The surface covered by this minibinder lay on a DUF4286 family protein from Halobacteria, and the target sequence may represent just one domain of that protein. The site comprised a helical stretch, a neighbouring β-strand and the loops around them, with exposed backbone groups and hydrophobic side chains set among acidic residues.

Target sequence: MPDTHNVYEIEFDVPASRRDAFEEWLSEDIVEWVSHETIAYFQVFQNDTGMSPEVKFVFGFETLEEWATFVGSAAHEDAIESLSGLAENREAILWQRASVKLDETLDRPVGDGGTIRTNERHSADAVLSQ

Starting binder, 66 residues: SEEEQIEKIEELIDEGYDKEEILKKMYRFLLDEAREEYEEEGLSTFVFEFPPKEIARLIEEYMEAR

Here is the predicted structure of the unmutated complex.
Amino acid sequence: MPDTHNVYEIEFDVPASRRDAFEEWLSEDIVEWVSHETIAYFQVFQNDTGMSPEVKFVFGFETLEEWATFVGSAAHEDAIESLSGLAENREAILWQRASVKLDETLDRPVGDGGTIRTNERHSADAVLSQ
Amino acid sequence: SEEEQIEKIEELIDEGYDKEEILKKMYRFLLDEAREEYEEEGLSTFVFEFPPKEIARLIEEYMEAR
Repeated sequence: MPDTHNVYEIEFDVPASRRDAFEEWLSEDIVEWVSHETIAYFQVFQNDTGMSPEVKFVFGFETLEEWATFVGSAAHEDAIESLSGLAENREAILWQRASVKLDETLDRPVGDGGTIRTNERHSADAVLSQ
Repeated sequence: SEEEQIEKIEELIDEGYDKEEILKKMYRFLLDEAREEYEEEGLSTFVFEFPPKEIARLIEEYMEAR
């Protein structure tokens, strides 16, 4: 996995009636977005377990400024608009790795995602402190 | 694998595509590989990764070597 301090996740479900359109979009229309100059890596996770979220996009950024540039970009705005027409229950969060290391056994980023959704998801991350 | 990615990049360079076209084709190539593996192995979780900066770097490296 790339060594990045900023991890931007978008989670959602894709209704069965829109699944073919989603897969087509993922094959071609998404490329400009996920190849944006600011992105270090892009990952897709999909599961068929019947549990939500069914899909997760993960973007890695080397700096917070690159993340800010990315989410303010036209490519991001256009992609989110398209995704809003394909997906349901979409949630997004930014995780940030603490700049002060307290224990090297913890490698998970810590973030509050204040520009998207901030406080509903933090209980699981309370063990990661600065 | 990295070897397969490099082979594909070299192939696309030889076919005359520019850097931006190669990057787009590499995205599709990696996605198709992930889809094939998912289907053939009967996996319950689909996983796909695309590192655009690293792939762009490889494209530039192998174009410069020509």

The binder's second helix lay against the target's helical stretch, from E23 to S35. Its strand paired with the target's strand along F42 to Q46, and the start of its third helix sat near target residues T38 to Y41.

All structures and effects on binding described here were computed, and none has been tested experimentally. Each variant was made from, and compared with, the best design so far, called the parent. Substitutions always refer to the binder.

## Variant 1: R35Y

R35Y, in the second helix, left predicted binding essentially unchanged. The arginine had formed a salt bridge with target E23 and hydrogen bonds to that residue's backbone and to target S27. Tyrosine instead hydrogen-bonded to target E23 and Q46, suggesting that a neutral donor could stand in for the charged one. The starting design remained the parent.

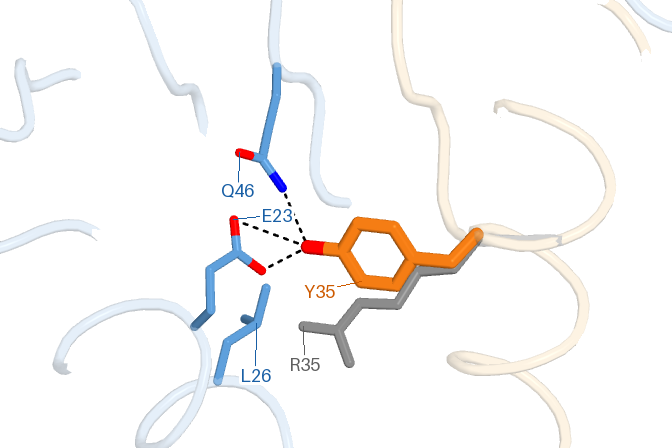
R35Y near target E23, L26 and Q46, with the old binder laid onto the new pose, the old side chain in gray, the new one in orange and target residues in blue. These views use one predicted model apiece and draw its polar contacts as dashes; some don't hold up in repeat predictions, and the text doesn't count them.

## Variant 2: L43Q

The loop substitution L43Q had no appreciable predicted effect. Leucine had only grazed target D48, and glutamine made no consistent contact with the target. A side chain so peripheral probably had little to contribute, whether hydrophobic or polar. The parent was kept.

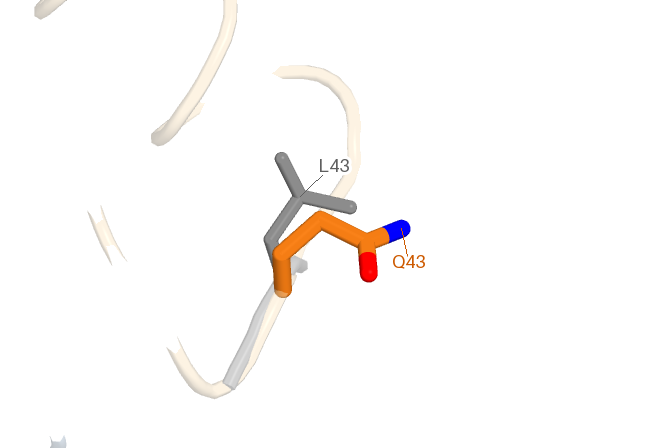
L43Q, with no target residue close enough to be drawn.

## Variant 3: R28W

With R28W in the second helix, the modelled interface neither improved nor deteriorated. A salt bridge to target E28 gave way to a hydrogen bond from tryptophan to the backbone of target S27. Exposed salt bridges often contribute little because water competes for both charges, which may explain the even trade. The substitution was not carried forward.

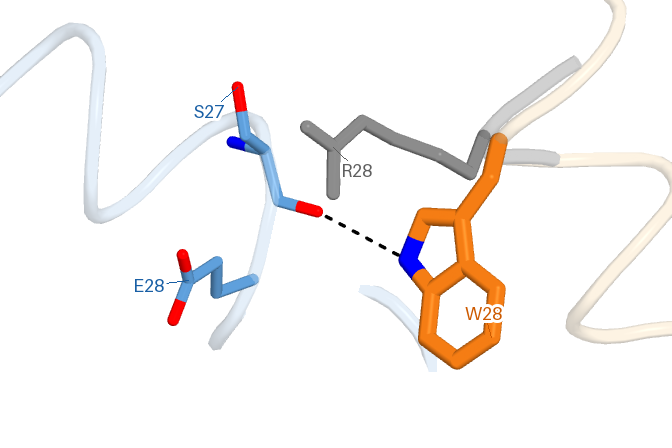
R28W beside target S27 and E28.

## Variant 4: F48W

F48W, in the binder's strand, produced a predicted loss. Phenylalanine had packed against target F42 and V44. Tryptophan kept the packing and backbone hydrogen bond with V44 but no longer touched F42. Binder F46 also lost its packing against target V44, and binder L31 against target L26. The larger ring may have disturbed its neighbours, and it was rejected.

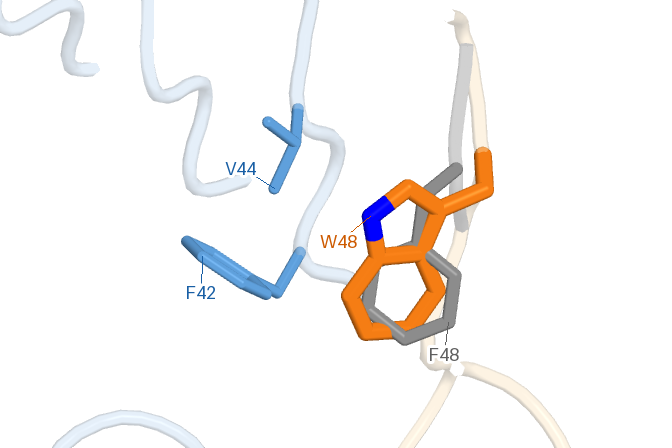
F48W with target F42 and V44.

## Variant 5: K24Y

Predicted binding stayed about level with K24Y, in the second helix. Tyrosine rested against target V31 as lysine had, while binder L23 lost contact with target S35. A ring and the hydrocarbon portion of a lysine could apparently cover the valine equally well. The parent stood.

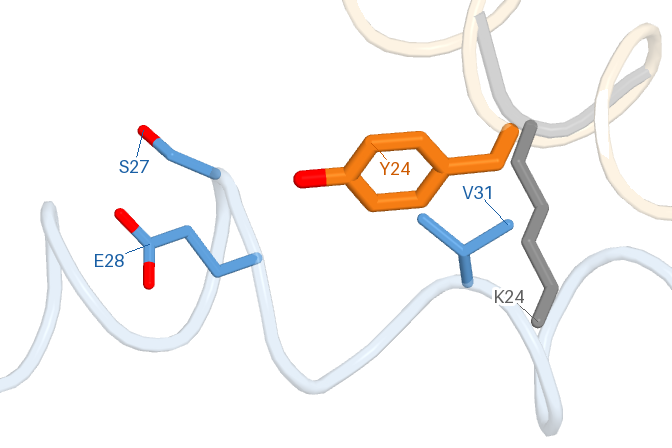
K24Y near target S27, E28 and V31.

## Variant 6: L31M+F48L

Combining L31M in the second helix with F48L in the strand gave neither a predicted gain nor a loss. Methionine kept the contact with target L26 but dropped the one with S27. Leucine at binder position 48 retained the packing and backbone bond with target V44 and gave up F42.

Tryptophan had lost F42 too, so that contact alone seemed a poor explanation for the F48W result, and excess bulk was the likelier cause. Neither substitution was retained.

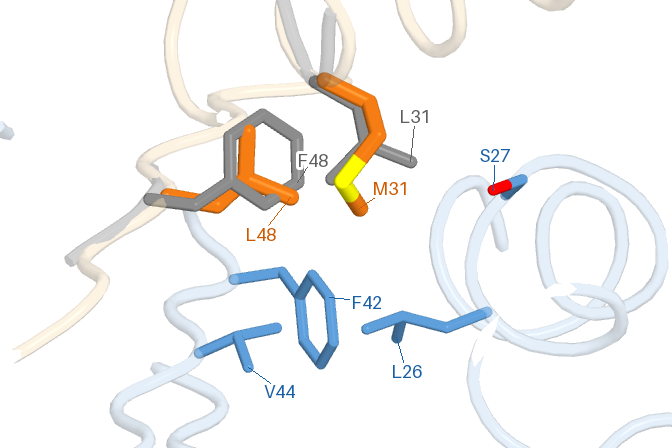
L31M+F48L with target L26, S27, F42 and V44.

## Variant 7: L23S+K53N

The predicted effect of L23S+K53N, in the second and third helices, was negative. Serine barely reached target S35, against which leucine had packed. Lysine had lain along target T38, I39 and A40 and formed salt bridges with E62 and E66, whereas asparagine made only a hydrogen bond to the backbone of target I39. Both shorter side chains surrendered contacts, so the loss could not be assigned to either. The pair was discarded.

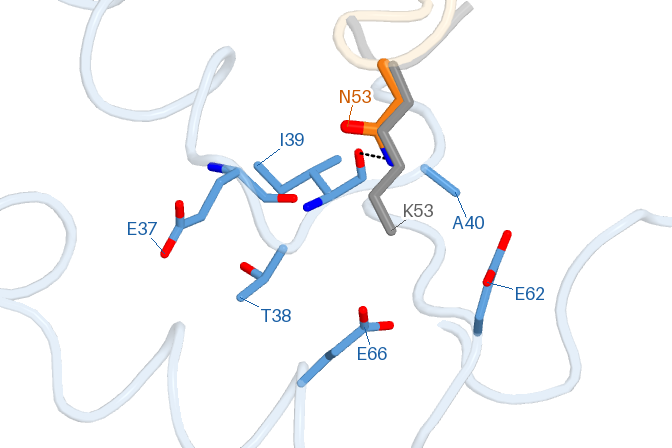
K53N near target E37, T38, I39, A40, E62 and E66.

## Variant 8: Y27F

Y27F, in the second helix, reduced predicted binding. The ring still packed against target I30, V31 and V34, but without a hydroxyl it could not hydrogen-bond to the backbone of target L26. Binder L31 also lost its contact with L26.

Because only the hydroxyl had been removed, its hydrogen bond was the most likely explanation. A polar group can be valuable beside a hydrophobic patch when it satisfies a backbone partner. Tyrosine stayed.

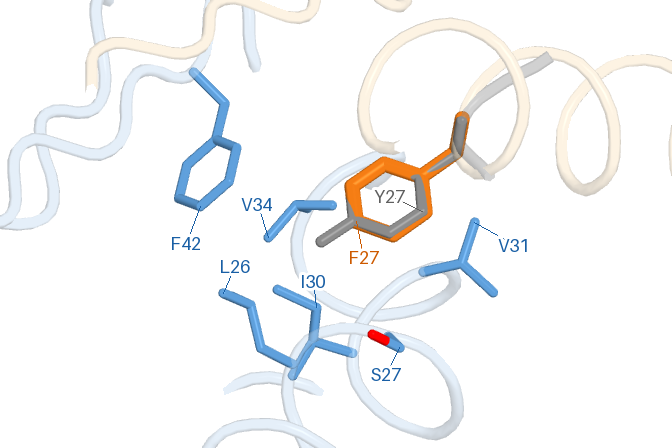
Y27F among target L26, S27, I30, V31, V34 and F42.

## Variant 9: F46A

The modelled interface deteriorated with F46A, in the strand. Alanine preserved the backbone hydrogen bond to target Q46 but lost the ring's packing against target V44 and Q46. Strand pairing evidently needed support from side chains covering the target's strand. The parent kept its phenylalanine.

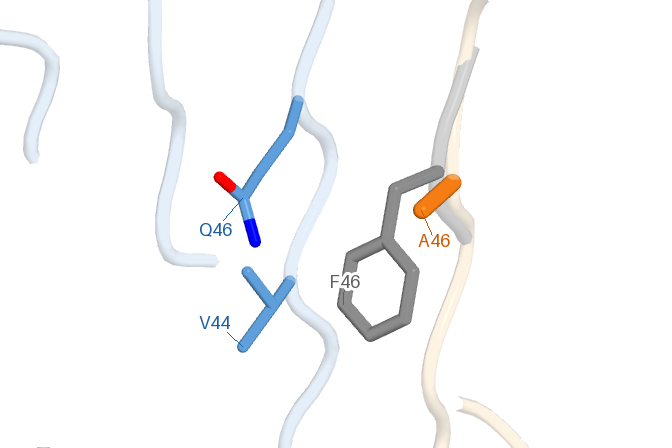
F46A beside target V44 and Q46.

## Variant 10: L23P+F50Q

L23P in the second helix, together with F50Q in the strand, gave a predicted loss. Proline left target S35 and only brushed V31. Glutamine kept the backbone pairing with target F42 and packed against it, but replaced the ring's packing on target V34 and S35 with hydrogen bonds.

Proline can distort a helix, and a polar amide is a poor cover for a hydrophobic surface. Either could have been responsible, and both were dropped.

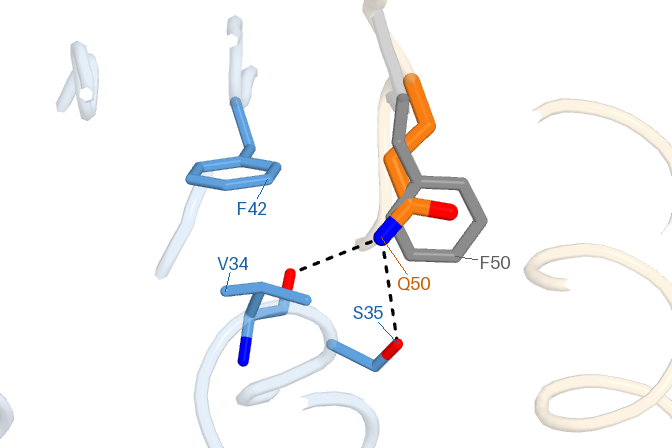
F50Q with target V34, S35 and F42.

## Variant 11: K24M+P51S

K24M+P51S made little difference to predicted binding. In the second helix, methionine packed against target V31, as lysine and tyrosine had. In the loop after the strand, serine touched target A40 and Y41 as lightly as proline. Binder E49 gained a hydrogen bond to target Q43, and binder P52 lost contact with target Y41. With the packing otherwise much the same, the parent was unchanged.

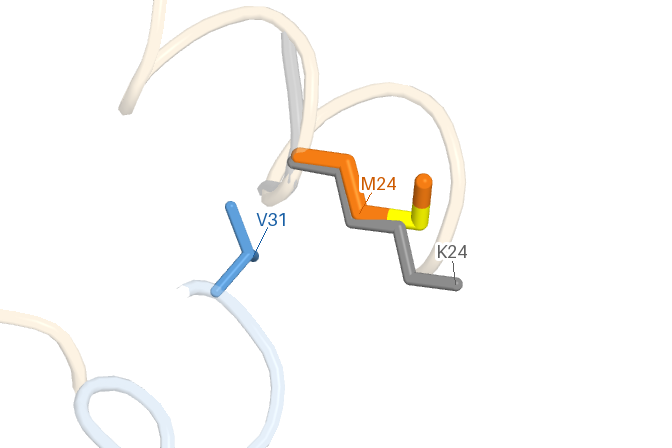
K24M against target V31.

## Variant 12: F46M+F50G

Predicted binding fell with the two strand substitutions F46M+F50G. Methionine kept the backbone bond and packing with target Q46 but lost V44. Glycine lost the packing against target V34 and S35 and even the backbone bond to F42. Next door, binder P52 came away from target I39 and Y41. Glycine's flexibility may have loosened this end of the strand, although the effect of methionine could not be separated out. The variant was set aside.

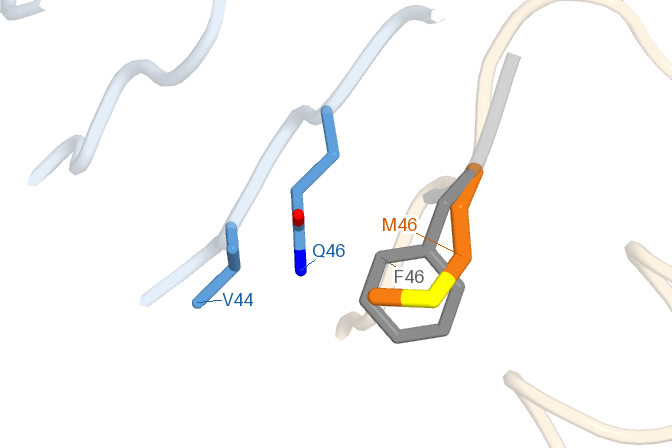
F46M beside target V44 and Q46.

## Variant 13: F48L+K53Q

For F48L+K53Q, the predicted effect was neutral. Leucine in the strand again held target V44 without F42. In the third helix, glutamine exchanged lysine's packing and its salt bridges to target E62 and E66 for hydrogen bonds to the backbone of target E37 and I39. A positive charge at binder position 53 therefore appeared dispensable, at least in this combination. The starting design continued as parent.

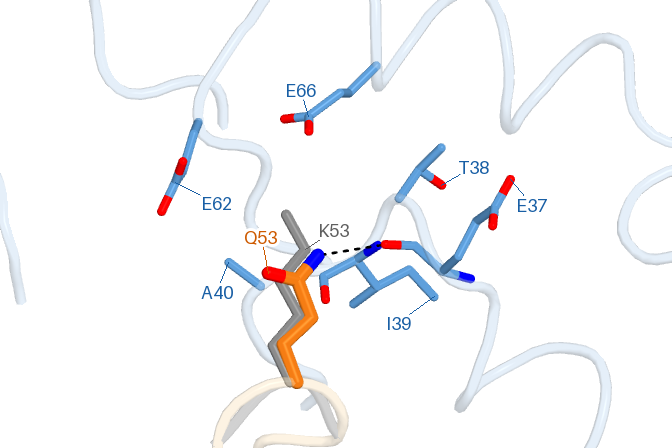
K53Q near target E37, T38, I39, A40, E62 and E66.

## Variant 14: E49N+P51T

E49N in the strand and P51T in the following loop together brought a predicted gain. Asparagine hydrogen-bonded to target Q43, against which glutamate had simply packed. Threonine made only glancing contacts with target M1, A40 and Y41. Meanwhile binder L23, P52 and K53 lost packing against target S35, Y41 and A40, respectively.

The contacts did not readily explain the gain. The hydrogen bond or a less constrained loop might have helped, but neither substitution was tested alone. This variant became the parent.

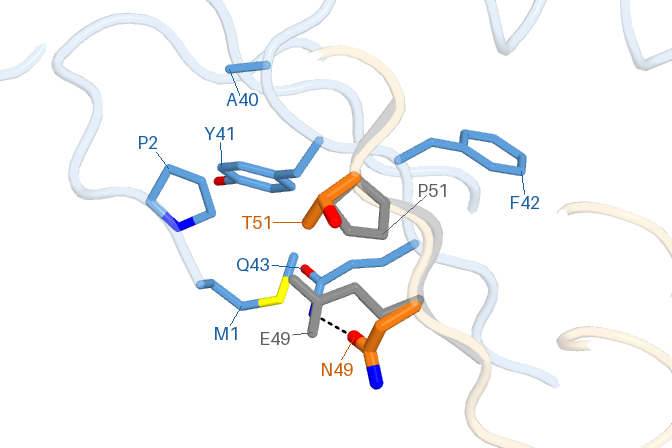
E49N+P51T with target M1, P2, A40, Y41, F42 and Q43.

## Variant 15: T45I+N49E

T45I+N49E, both in the strand, left the modelled interface about as favorable as the new parent's. Isoleucine skimmed target Q46 and N47, adding little to threonine's slight contact with Q46. The restored glutamate packed against target Q43 without the hydrogen bond.

This weakened the case for asparagine as the source of the preceding gain and pointed tentatively to binder T51, though isoleucine could have masked a loss. The parent retained N49 and T51.

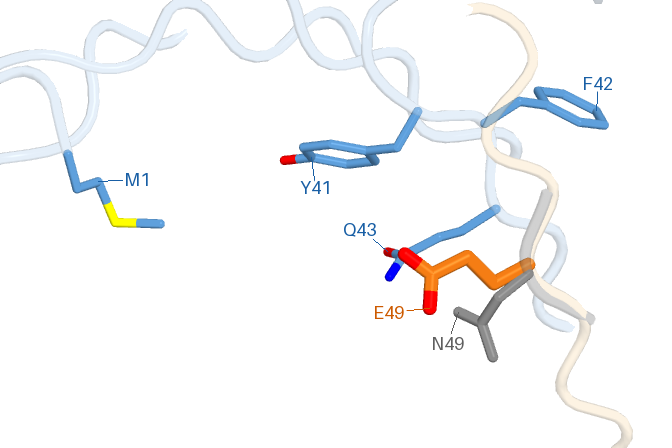
N49E near target M1, Y41, F42 and Q43.

## Variant 16: F50M

A large predicted loss followed the strand substitution F50M. In this parent, phenylalanine packed against target V34, S35 and F42, bridging the target's helix and strand. Methionine kept only the backbone bond to F42. Hydrophobicity alone was apparently insufficient, and a broad, rigid ring probably fitted the space better, consistent with the losses in the pairs containing F50Q and F50G. Phenylalanine was kept.

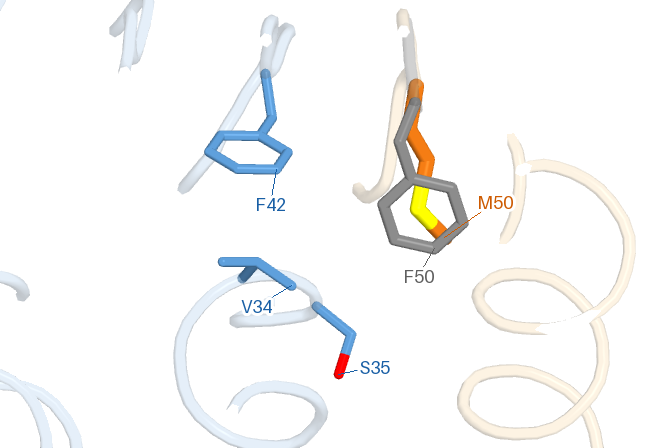
F50M with target V34, S35 and F42.

## Variant 17: P52R

P52R, at the start of the third helix, improved predicted binding. Arginine kept proline's packing against target S35 and I39, added E37, and hydrogen-bonded to the backbone of target H36, E37 and I39. Binder residues 52 and 53 both gained backbone hydrogen bonds to target A40. Binder Y27 also reached target F42, although binder F50 lost target V34 and binder K53 lost target T38 and I39.

Arginine offers several donors to a loop's exposed carbonyls, and replacing proline supplies a backbone NH. Both features plausibly contributed, and the substitution was carried forward.

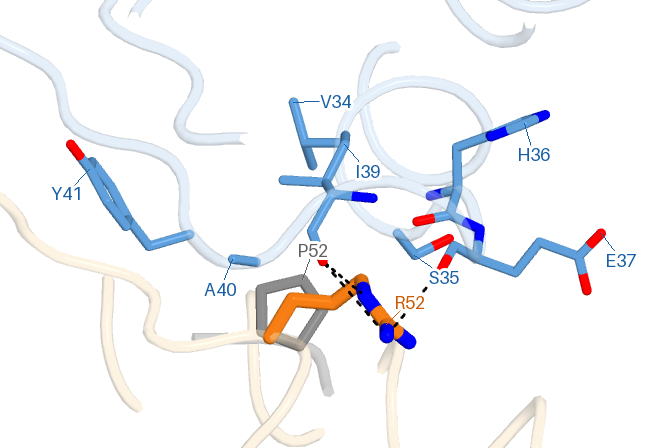
P52R among target V34, S35, H36, E37, I39, A40 and Y41.

## The final design and the target's preferences

The best design overall was E49N+P51T+P52R. It showed a large predicted gain over the start, and its interface was modelled with confidence.

Final binder: SEEEQIEKIEELIDEGYDKEEILKKMYRFLLDEAREEYEEEGLSTFVFNFTRKEIARLIEEYMEAR

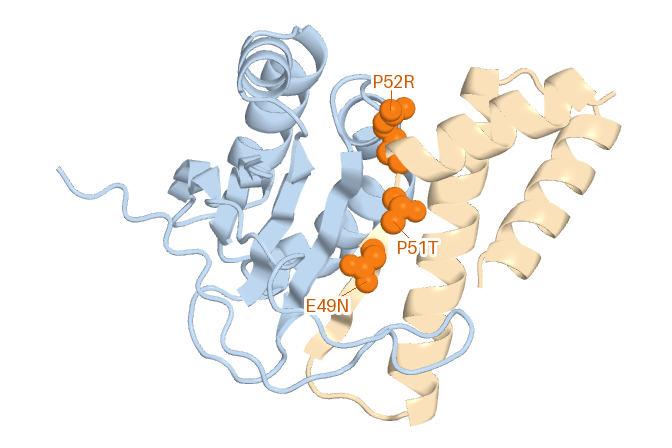
The final complex, with the target in pale blue, the binder in pale orange and the side chains that differ from the start as orange spheres.

The predictions favored a binder strand paired with target F42, V44 and Q46 and backed by hydrophobic side chains. Phenylalanine was preferred at binder position 46 and especially at 50, while position 48 accepted phenylalanine or, in paired substitutions, leucine. On the binder's helix, position 27 called for tyrosine, with its ring on target I30, V31 and V34 and its hydroxyl at the backbone of target L26. Beyond the strand, the models favored arginine at binder position 52 to engage the backbone of target H36 to A40. It was tested only alongside N49 and T51, whose separate contributions remained uncertain.

Binder positions 24, 28, 35 and 43 tolerated the alternatives tried, and no individual salt bridge appeared essential. The predictions argued against removing the hydroxyl at binder position 27, trimming 46 to alanine, enlarging 48 to tryptophan and, most strongly, giving up the ring at 50. Serine or proline at binder position 23 and asparagine at 53 also warranted caution, though they appeared only in pairs with a predicted loss.